A glutamate sits in a surface loop of the bacillithiol system redox-active protein YtxJ from Ignavibacteriota, with an arginine just before it and a lysine two residues after. This charged turn, a short helix and the neighbouring loops and strands form the site for an antibody Fv. Every structure and outcome described here is computed, and none rests on a binding measurement.

Target sequence: MQENQINIAPIQNLQEESFRQLLVEPIVVLYKHSPSCGVSLFAQSEILQFALKHTEIPVYQVDVLRQRPLSTLIATETGIPHKSPQVILLREGKPLWNTSHFKIRATTLADVIAKV

Starting Fv: VH: QVQLTESGPGLVAPSQSLSITCTVSGFSLDSSGVHWVRQPPGKGLEWLVVISRTGYALYNSALKSRLSISKDNSKSQVFLKMNSLQTDDTAMYYCARLHHEEYWGQGTTLTVSS VL: DIELTQSPATLSVTPGDSVSLSCRASQSVGNRLHWYQQKSHESPRLLIKYARTLESGIPSRFSGSGSGTDFTLSINSVETEDFGMYFCQQSQPAPLTFGGGTKLEIK

The predicted pose of the binder on its target:
Amino acid sequence: MQENQINIAPIQNLQEESFRQLLVEPIVVLYKHSPSCGVSLFAQSEILQFALKHTEIPVYQVDVLRQRPLSTLIATETGIPHKSPQVILLREGKPLWNTSHFKIRATTLADVIAKV
Amino acid sequence: QVQLTESGPGLVAPSQSLSITCTVSGFSLDSSGVHWVRQPPGKGLEWLVVISRTGYALYNSALKSRLSISKDNSKSQVFLKMNSLQTDDTAMYYCARLHHEEYWGQGTTLTVSS
Amino acid sequence: DIELTQSPATLSVTPGDSVSLSCRASQSVGNRLHWYQQKSHESPRLLIKYARTLESGIPSRFSGSGSGTDFTLSINSVETEDFGMYFCQQSQPAPLTFGGGTKLEIK
């Protein structure tokens, strides 16, 4: 039992004050999550599968219910209309690809990442 | 081919200001941020600042009161200014594109001496 | 600010030896740990990004491992061109910080 050890989560929770640092990261996967939504639970499982297999790709999660100002900031700064659940691929802060709902798949993310 | 080239004054007296330019080619400043990093002689590397593709700047807080960064996308140039120079600001100054496809300039030496 | 502590400070080896260099972060940086080589009078050269990913053009004898706070750069069968300084660098959170370096030198 490792209850006293802190494990590094494959998905990092994004804080509002850290959002602008994403503007300078080479590649980021940004996932908007809505707790208690069945579609989001499915999407989160797919994002986790991706993150565990592609540990070199930074993955950030936003709780769209608890972090509404950050969720709004993401939409305005990227120009990608808000959806939940939603995944957005950023390159130096530029949105290259996004999808939402049941289209969020670990295999699709892997294919998209391989093309960048 | 991606290239970054620093140019600066070389020698500056204490209390004066540094102004150095990074000229880039092979990529657009609209598509990538540029970092400044310095290295005092015989010492390690210190990150100074990054300017993003959109012009947002993120400064090393220890130096923020003395630093400013700007760019001109049409000239492919990034400008670093540092005020109130002291002798311990003597270093090699690099501009770089980090961690995507990694590219560093060859650096420009700044000596701060009376 | 994140402190990165590299050990050993100096590592003396004969070409052909395999070596490991350590980098420890004062708090977790996830996988945002990168390894650089720097030879005298040259700009730093990225070897490993995001803890484990080999940068394009870097020989496969270089590899990285670790996550969180403990990271290792390994060089399998050191070659004469590998002598020089090695730095780790973390890229999240800001400010970006570098380790103090490990000098790899010929025995």

Residues are numbered sequentially along each chain, without an antibody numbering scheme. Each variant is made from and compared with the reference, the best design so far.

The first variant is heavy-chain p.Gly33Val/p.Ser52Ile. Gly33, in CDR-H1, makes a backbone hydrogen bond to that loop glutamate, target Glu92, while Ser52, in CDR-H2, only grazes target Leu23 and Val24. The pair outperforms the start in silico and becomes the reference. Val33 keeps the hydrogen bond and packs against Val24 and Glu92, and Ile52 rests on Leu23 and Val24. The pose shifts: heavy-chain Arg97 gains a salt bridge to Glu92, and heavy-chain Arg53 gives up its bond to that residue's backbone. Covering the nonpolar helix residues plausibly helps, although neither edit can be credited alone.

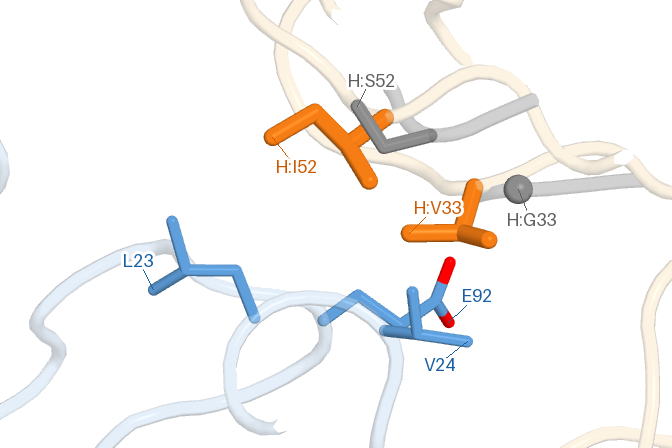
Heavy-chain p.Gly33Val/p.Ser52Ile beside Leu23, Val24 and Glu92, with old side chains gray, new ones orange and target residues blue. In every panel, a dashed line is a polar contact in that particular model; the description keeps to bonds found in a majority of the models.

In CDR-H3, heavy-chain p.His99Gly removes a ring that makes only marginal contact with target Pro26. This variant outperforms the reference in silico, and the edit is carried forward. Glycine touches Pro26 just as lightly, so the contacts do not explain the gain. The loop may settle more easily without a side chain here.

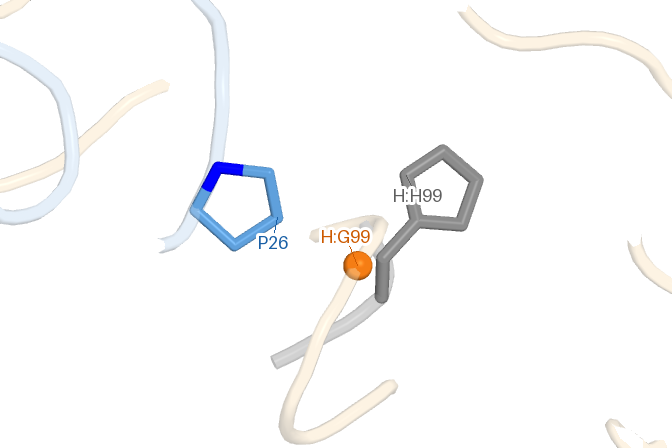
Heavy-chain p.His99Gly near target Pro26.

Light-chain p.Ala94Leu enlarges a CDR-L3 residue whose backbone hydrogen-bonds to target Gln21. In silico it outperforms the reference by a wide margin and takes its place. Leucine preserves the bond and adds packing against Gln21, although heavy-chain Val33 and Ile52 lose their packing on target Val24. The likely benefit is that one residue now holds the glutamine through both backbone and side chain.

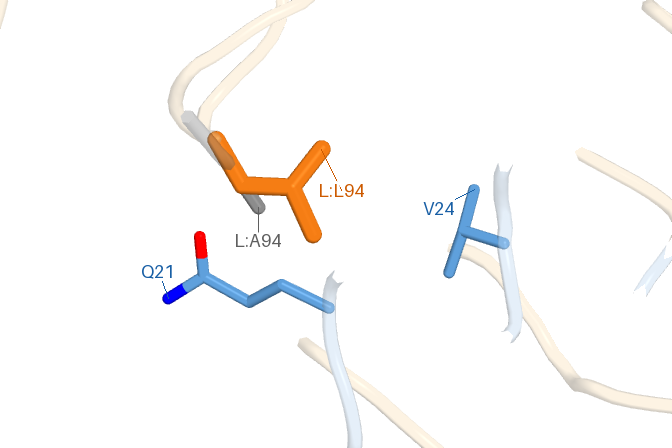
Light-chain p.Ala94Leu with target Gln21 and Val24.

Heavy-chain p.Ser32Tyr/p.His100Ser alters two loops. Ser32, in CDR-H1, brushes target Glu92, and His100, in CDR-H3, lies at the edge of target Pro26, Ile27 and Val116. The combination underperforms in silico and is set aside. Tyr32 packs against target Arg91 and Glu92, and Ser100 scarcely reaches Pro26. Heavy-chain Arg97 loses its salt bridge and packing with Glu92, and light-chain Asn31 loses its hydrogen bond to the backbone of target Thr55. These losses may outweigh the new aromatic contact.

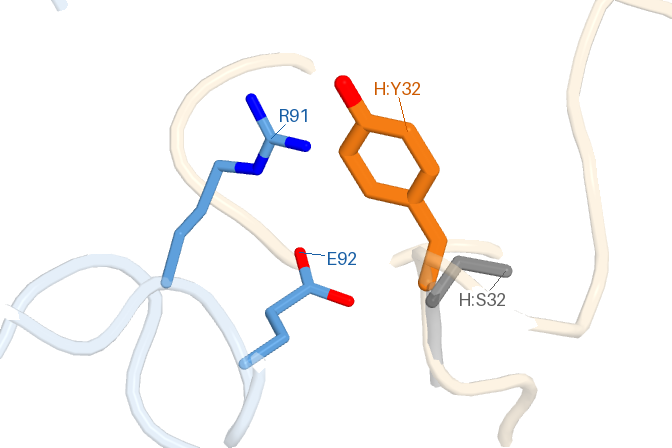
Heavy-chain p.Ser32Tyr beside target Arg91 and Glu92.

Heavy-chain p.Val33Ile adds one carbon to the valine that packs against target Glu92 and bonds to it through the backbone. The result underperforms severely in silico, so valine stays. Isoleucine keeps both interactions and also reaches target Val24, which leaves no lost contact to blame. Crowding in a closely fitted space is one possibility.

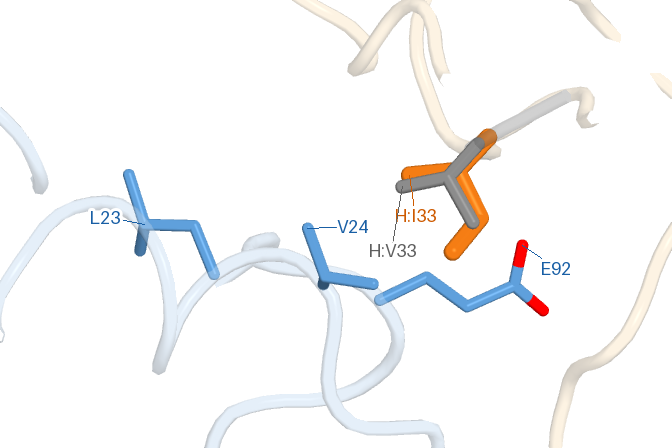
Heavy-chain p.Val33Ile among target Leu23, Val24 and Glu92.

With light-chain p.Leu94Phe, an aromatic ring replaces the leucine that holds target Gln21 by packing and a backbone hydrogen bond. The variant performs on a par with the reference in silico, and leucine is retained. Phenylalanine loses the bond but lies against both Gln21 and target Val24, so the broader packing may compensate.

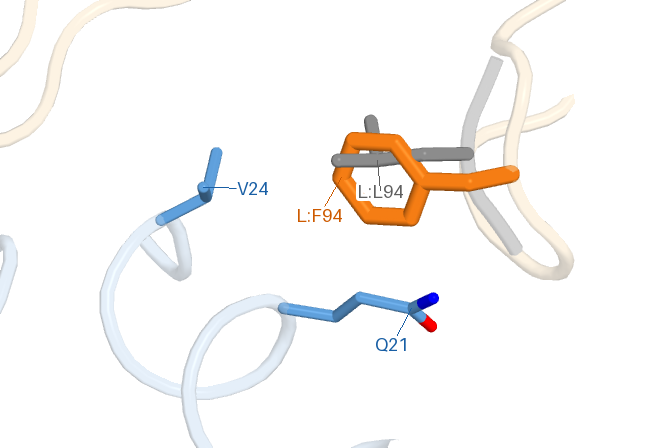
Light-chain p.Leu94Phe with target Gln21 and Val24.

Light-chain p.Leu94Tyr puts a hydroxyl-bearing ring in place of the same leucine on target Gln21. It greatly underperforms in silico and is dropped. Tyrosine packs against target Val24, as heavy-chain Val33 and Ile52 do once more, but it neither bonds to nor packs against Gln21. Among the four residues tried here, leucine and phenylalanine pack on Gln21 and fare much better than alanine and tyrosine, which do not. That packing therefore seems to be what the position contributes.

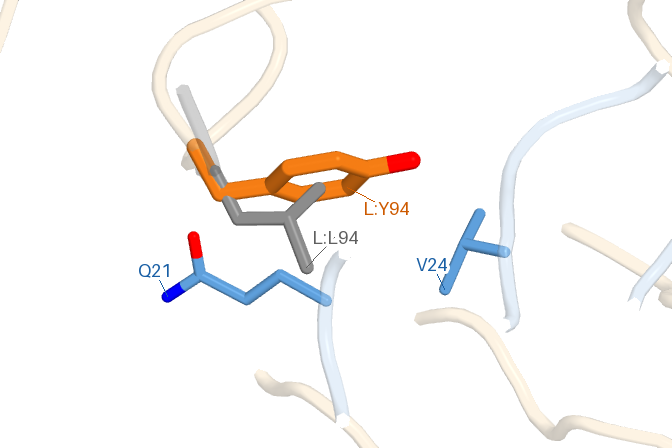
Light-chain p.Leu94Tyr with target Gln21 and Val24.

In CDR-H1, heavy-chain p.Ser31Arg replaces a small residue resting against target Lys94. In silico the variant underperforms by a large margin, and serine remains. Arginine still touches the lysine but brings a positive charge close to it, making repulsion the likely cause. Heavy-chain Leu58 also loses its packing on target Arg20.

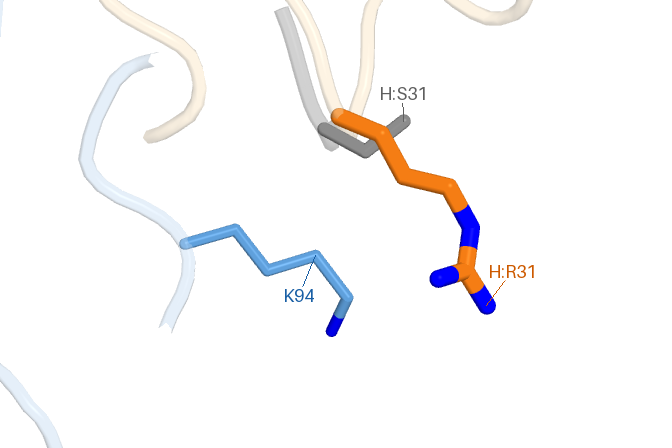
Heavy-chain p.Ser31Arg next to target Lys94.

Light-chain p.Gln92Ile changes a CDR-L3 residue that has only glancing contact with target Gln21, Glu25 and Tyr60. It roughly matches the reference in silico and is not adopted. Isoleucine packs against Gln21 and Glu25, but a hydrocarbon offers their polar groups no partner, which may cancel the value of a closer fit.

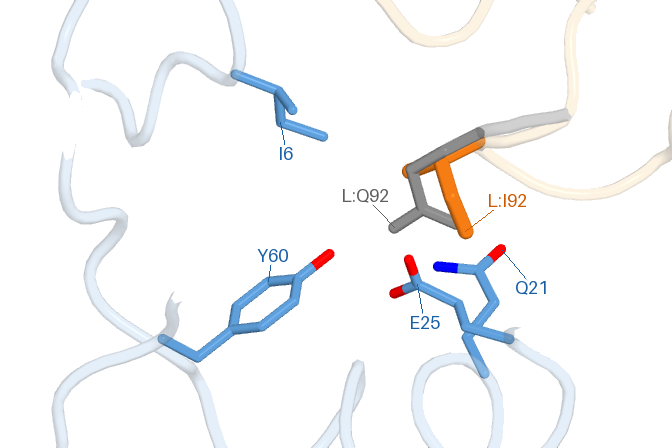
Light-chain p.Gln92Ile among target Ile6, Gln21, Glu25 and Tyr60.

Light-chain p.Arg32Asn shortens and neutralizes a CDR-L1 residue that forms a salt bridge with target Glu25, lies against Pro58 and hydrogen-bonds to Tyr60. The edit underperforms heavily in silico and is discarded. Asparagine merely skims target Gln12 and Tyr60, and heavy-chain packing on target Arg20, Glu92 and Lys94 is also reduced. Polarity apparently cannot replace the reach and charge of arginine.

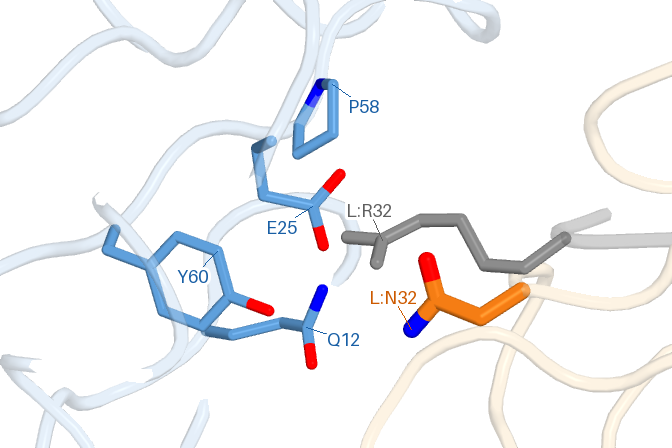
Light-chain p.Arg32Asn with target Gln12, Glu25, Pro58 and Tyr60.

Heavy-chain p.Ser32Tyr/light-chain p.Leu96Tyr introduces two rings. The serine lightly touches target Glu92, whereas the leucine, in CDR-L3, has no stable target contact. Together the edits underperform in silico, leaving the reference unchanged. Light-chain Tyr96 only grazes target Val24. Heavy-chain Tyr32 again lies on target Arg91 and Glu92 while heavy-chain Arg97 loses its salt bridge, which suggests that tyrosine and arginine compete for the glutamate.

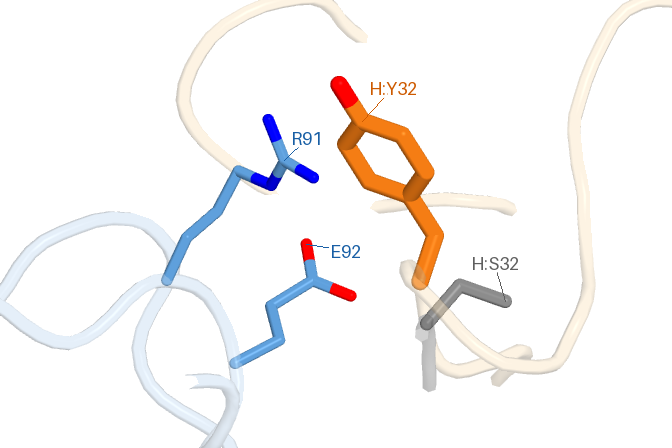
Heavy-chain p.Ser32Tyr near target Arg91 and Glu92.

Heavy-chain p.Ser31Asp/light-chain p.Glu55Asp changes the serine against target Lys94 and a CDR-L2 glutamate with no lasting target contact. The outcome in silico is about level with the reference, and neither edit is kept. Heavy-chain Asp31 retains the packing and adds a salt bridge to Lys94, while light-chain Asp55 remains unengaged. The contrast with arginine at position 31 fits an electrostatic reading, although the new ion pair may do little more than repay the cost of displacing water.

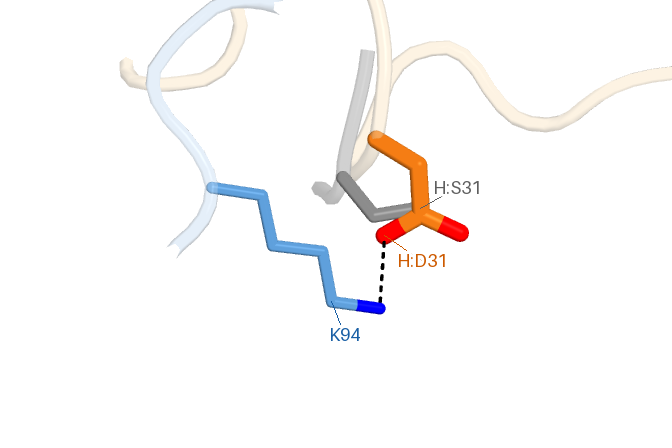
Heavy-chain p.Ser31Asp next to target Lys94.

Heavy-chain p.Gly99Pro exchanges the CDR-H3 glycine, which sits at the fringe of target Pro26 and Glu92, for a cyclic residue. This variant underperforms in silico, so glycine is kept. Proline has only faint contact with Pro26. Elsewhere, heavy-chain Arg97 stops packing on Glu92, light-chain Asn31 loses its bond to target Thr55, and light-chain Tyr50 comes off target Glu56. Since glycine does better than both histidine and proline, the loop probably benefits from backbone freedom or minimal bulk.

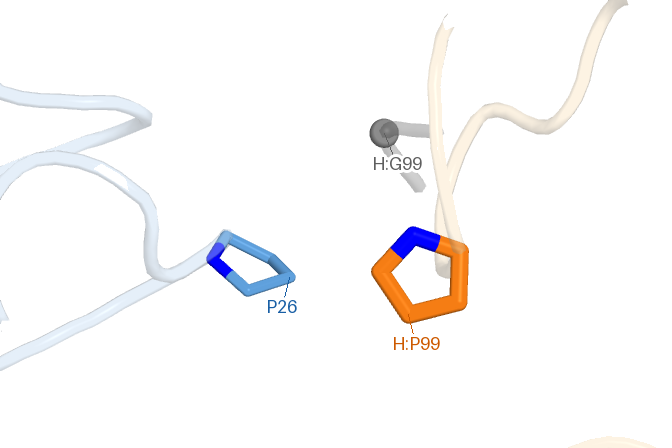
Heavy-chain p.Gly99Pro near target Pro26, with the old binder laid onto the new pose.

Light-chain p.Arg32Ile puts a branched hydrocarbon in place of the arginine that engages target Glu25, Pro58 and Tyr60. It underperforms sharply in silico and is not carried forward. Like asparagine, isoleucine hardly reaches target Gln12 and Tyr60, and the same heavy-chain packing is lost. A polar and a nonpolar replacement thus fare alike, pointing to the loss of arginine's interactions as the cause.

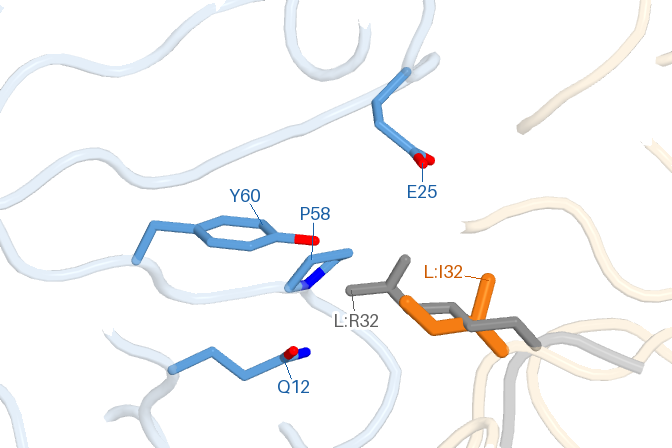
Light-chain p.Arg32Ile with target Gln12, Glu25, Pro58 and Tyr60.

Heavy-chain p.Ser32Tyr/p.Thr54Ser changes the serine that brushes target Glu92 and a CDR-H2 threonine with no consistent target contact. In silico the pair underperforms, and the reference stands. Ser54 gains a hydrogen bond to target Glu77, and Tyr32 packs against target Arg91 and Glu92, but heavy-chain Arg97 again loses its hold on Glu92. All three variants containing Tyr32 share this loss and this outcome. The tyrosine is the probable cause, although it is never tested alone.

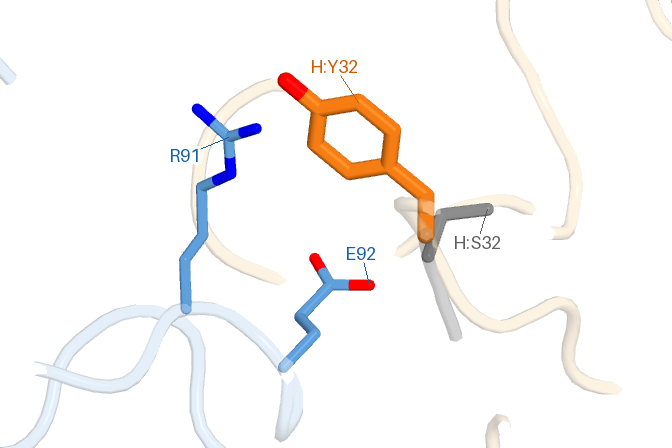
Heavy-chain p.Ser32Tyr alongside target Arg91 and Glu92.

Heavy-chain p.Val33Ala/light-chain p.Arg32Lys trims the valine on target Glu92 and substitutes another cation for the arginine on target Glu25, Pro58 and Tyr60. The variant underperforms drastically in silico and is rejected. No reliable model of the complex emerges, so its contacts cannot be described. Alanine offers less packing surface, and lysine lacks arginine's flat hydrogen-bonding group, so either change or both could be responsible.

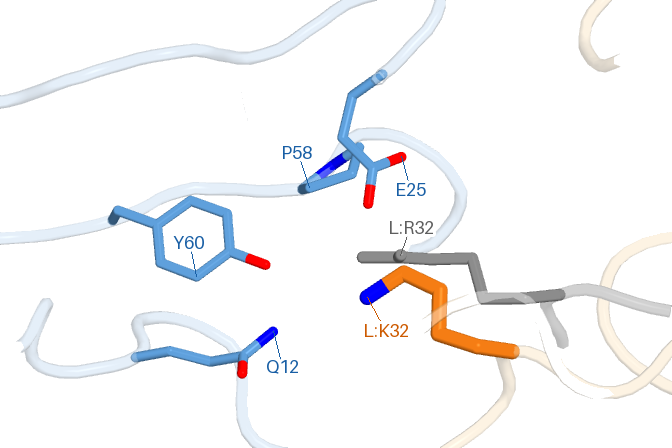
Light-chain p.Arg32Lys with target Gln12, Glu25, Pro58 and Tyr60.

The best design overall carries heavy-chain p.Gly33Val/p.Ser52Ile/p.His99Gly and light-chain p.Ala94Leu. It far outperforms the starting Fv in silico, and its interface is predicted with confidence.

Final Fv: VH: QVQLTESGPGLVAPSQSLSITCTVSGFSLDSSVVHWVRQPPGKGLEWLVVIIRTGYALYNSALKSRLSISKDNSKSQVFLKMNSLQTDDTAMYYCARLGHEEYWGQGTTLTVSS VL: DIELTQSPATLSVTPGDSVSLSCRASQSVGNRLHWYQQKSHESPRLLIKYARTLESGIPSRFSGSGSGTDFTLSINSVETEDFGMYFCQQSQPLPLTFGGGTKLEIK

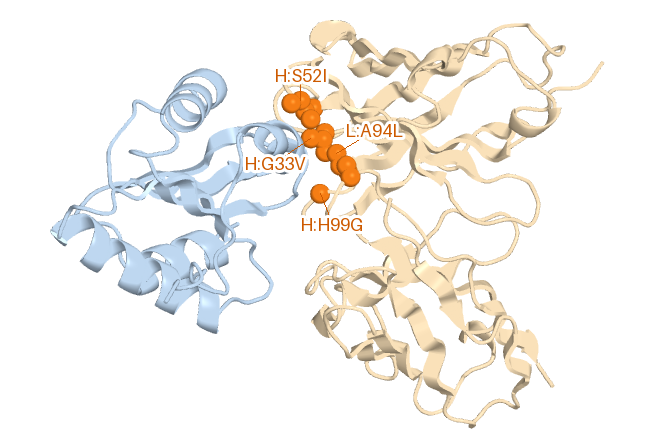
The whole final complex, with the target pale blue, the binder pale orange and the side chains that differ from the start as orange spheres.

Against this target, the predictions favor an arginine for each of two glutamates: light-chain Arg32 on target Glu25, where it also reaches Pro58 and Tyr60, and heavy-chain Arg97 on target Glu92. Along the helix, they favor a nonpolar side chain at light-chain position 94 that packs against target Gln21, with leucine and phenylalanine about equal. They also favor heavy-chain Val33 and Ile52, introduced as a pair, against target Glu92 and Leu23, and glycine at heavy-chain position 99. The surrounding modelled contacts, untested by edits, come from heavy-chain Val50, Tyr56 and Leu58 on the helix, heavy-chain Arg53 on target Gly93 and Lys94, and light-chain Asn31 and Tyr50 on target Thr55 and Glu56.

On the heavy chain, the predictions disfavor arginine at position 31 beside target Lys94, where serine or aspartate is tolerated, as well as isoleucine at 33, proline at 99 and probably tyrosine at 32. On the light chain, they disfavor tyrosine at 94 and shorter, neutral replacements for Arg32. Added contact does not by itself improve predicted binding, and it seems most useful when it leaves the two salt bridges and the packing on target Gln21 intact.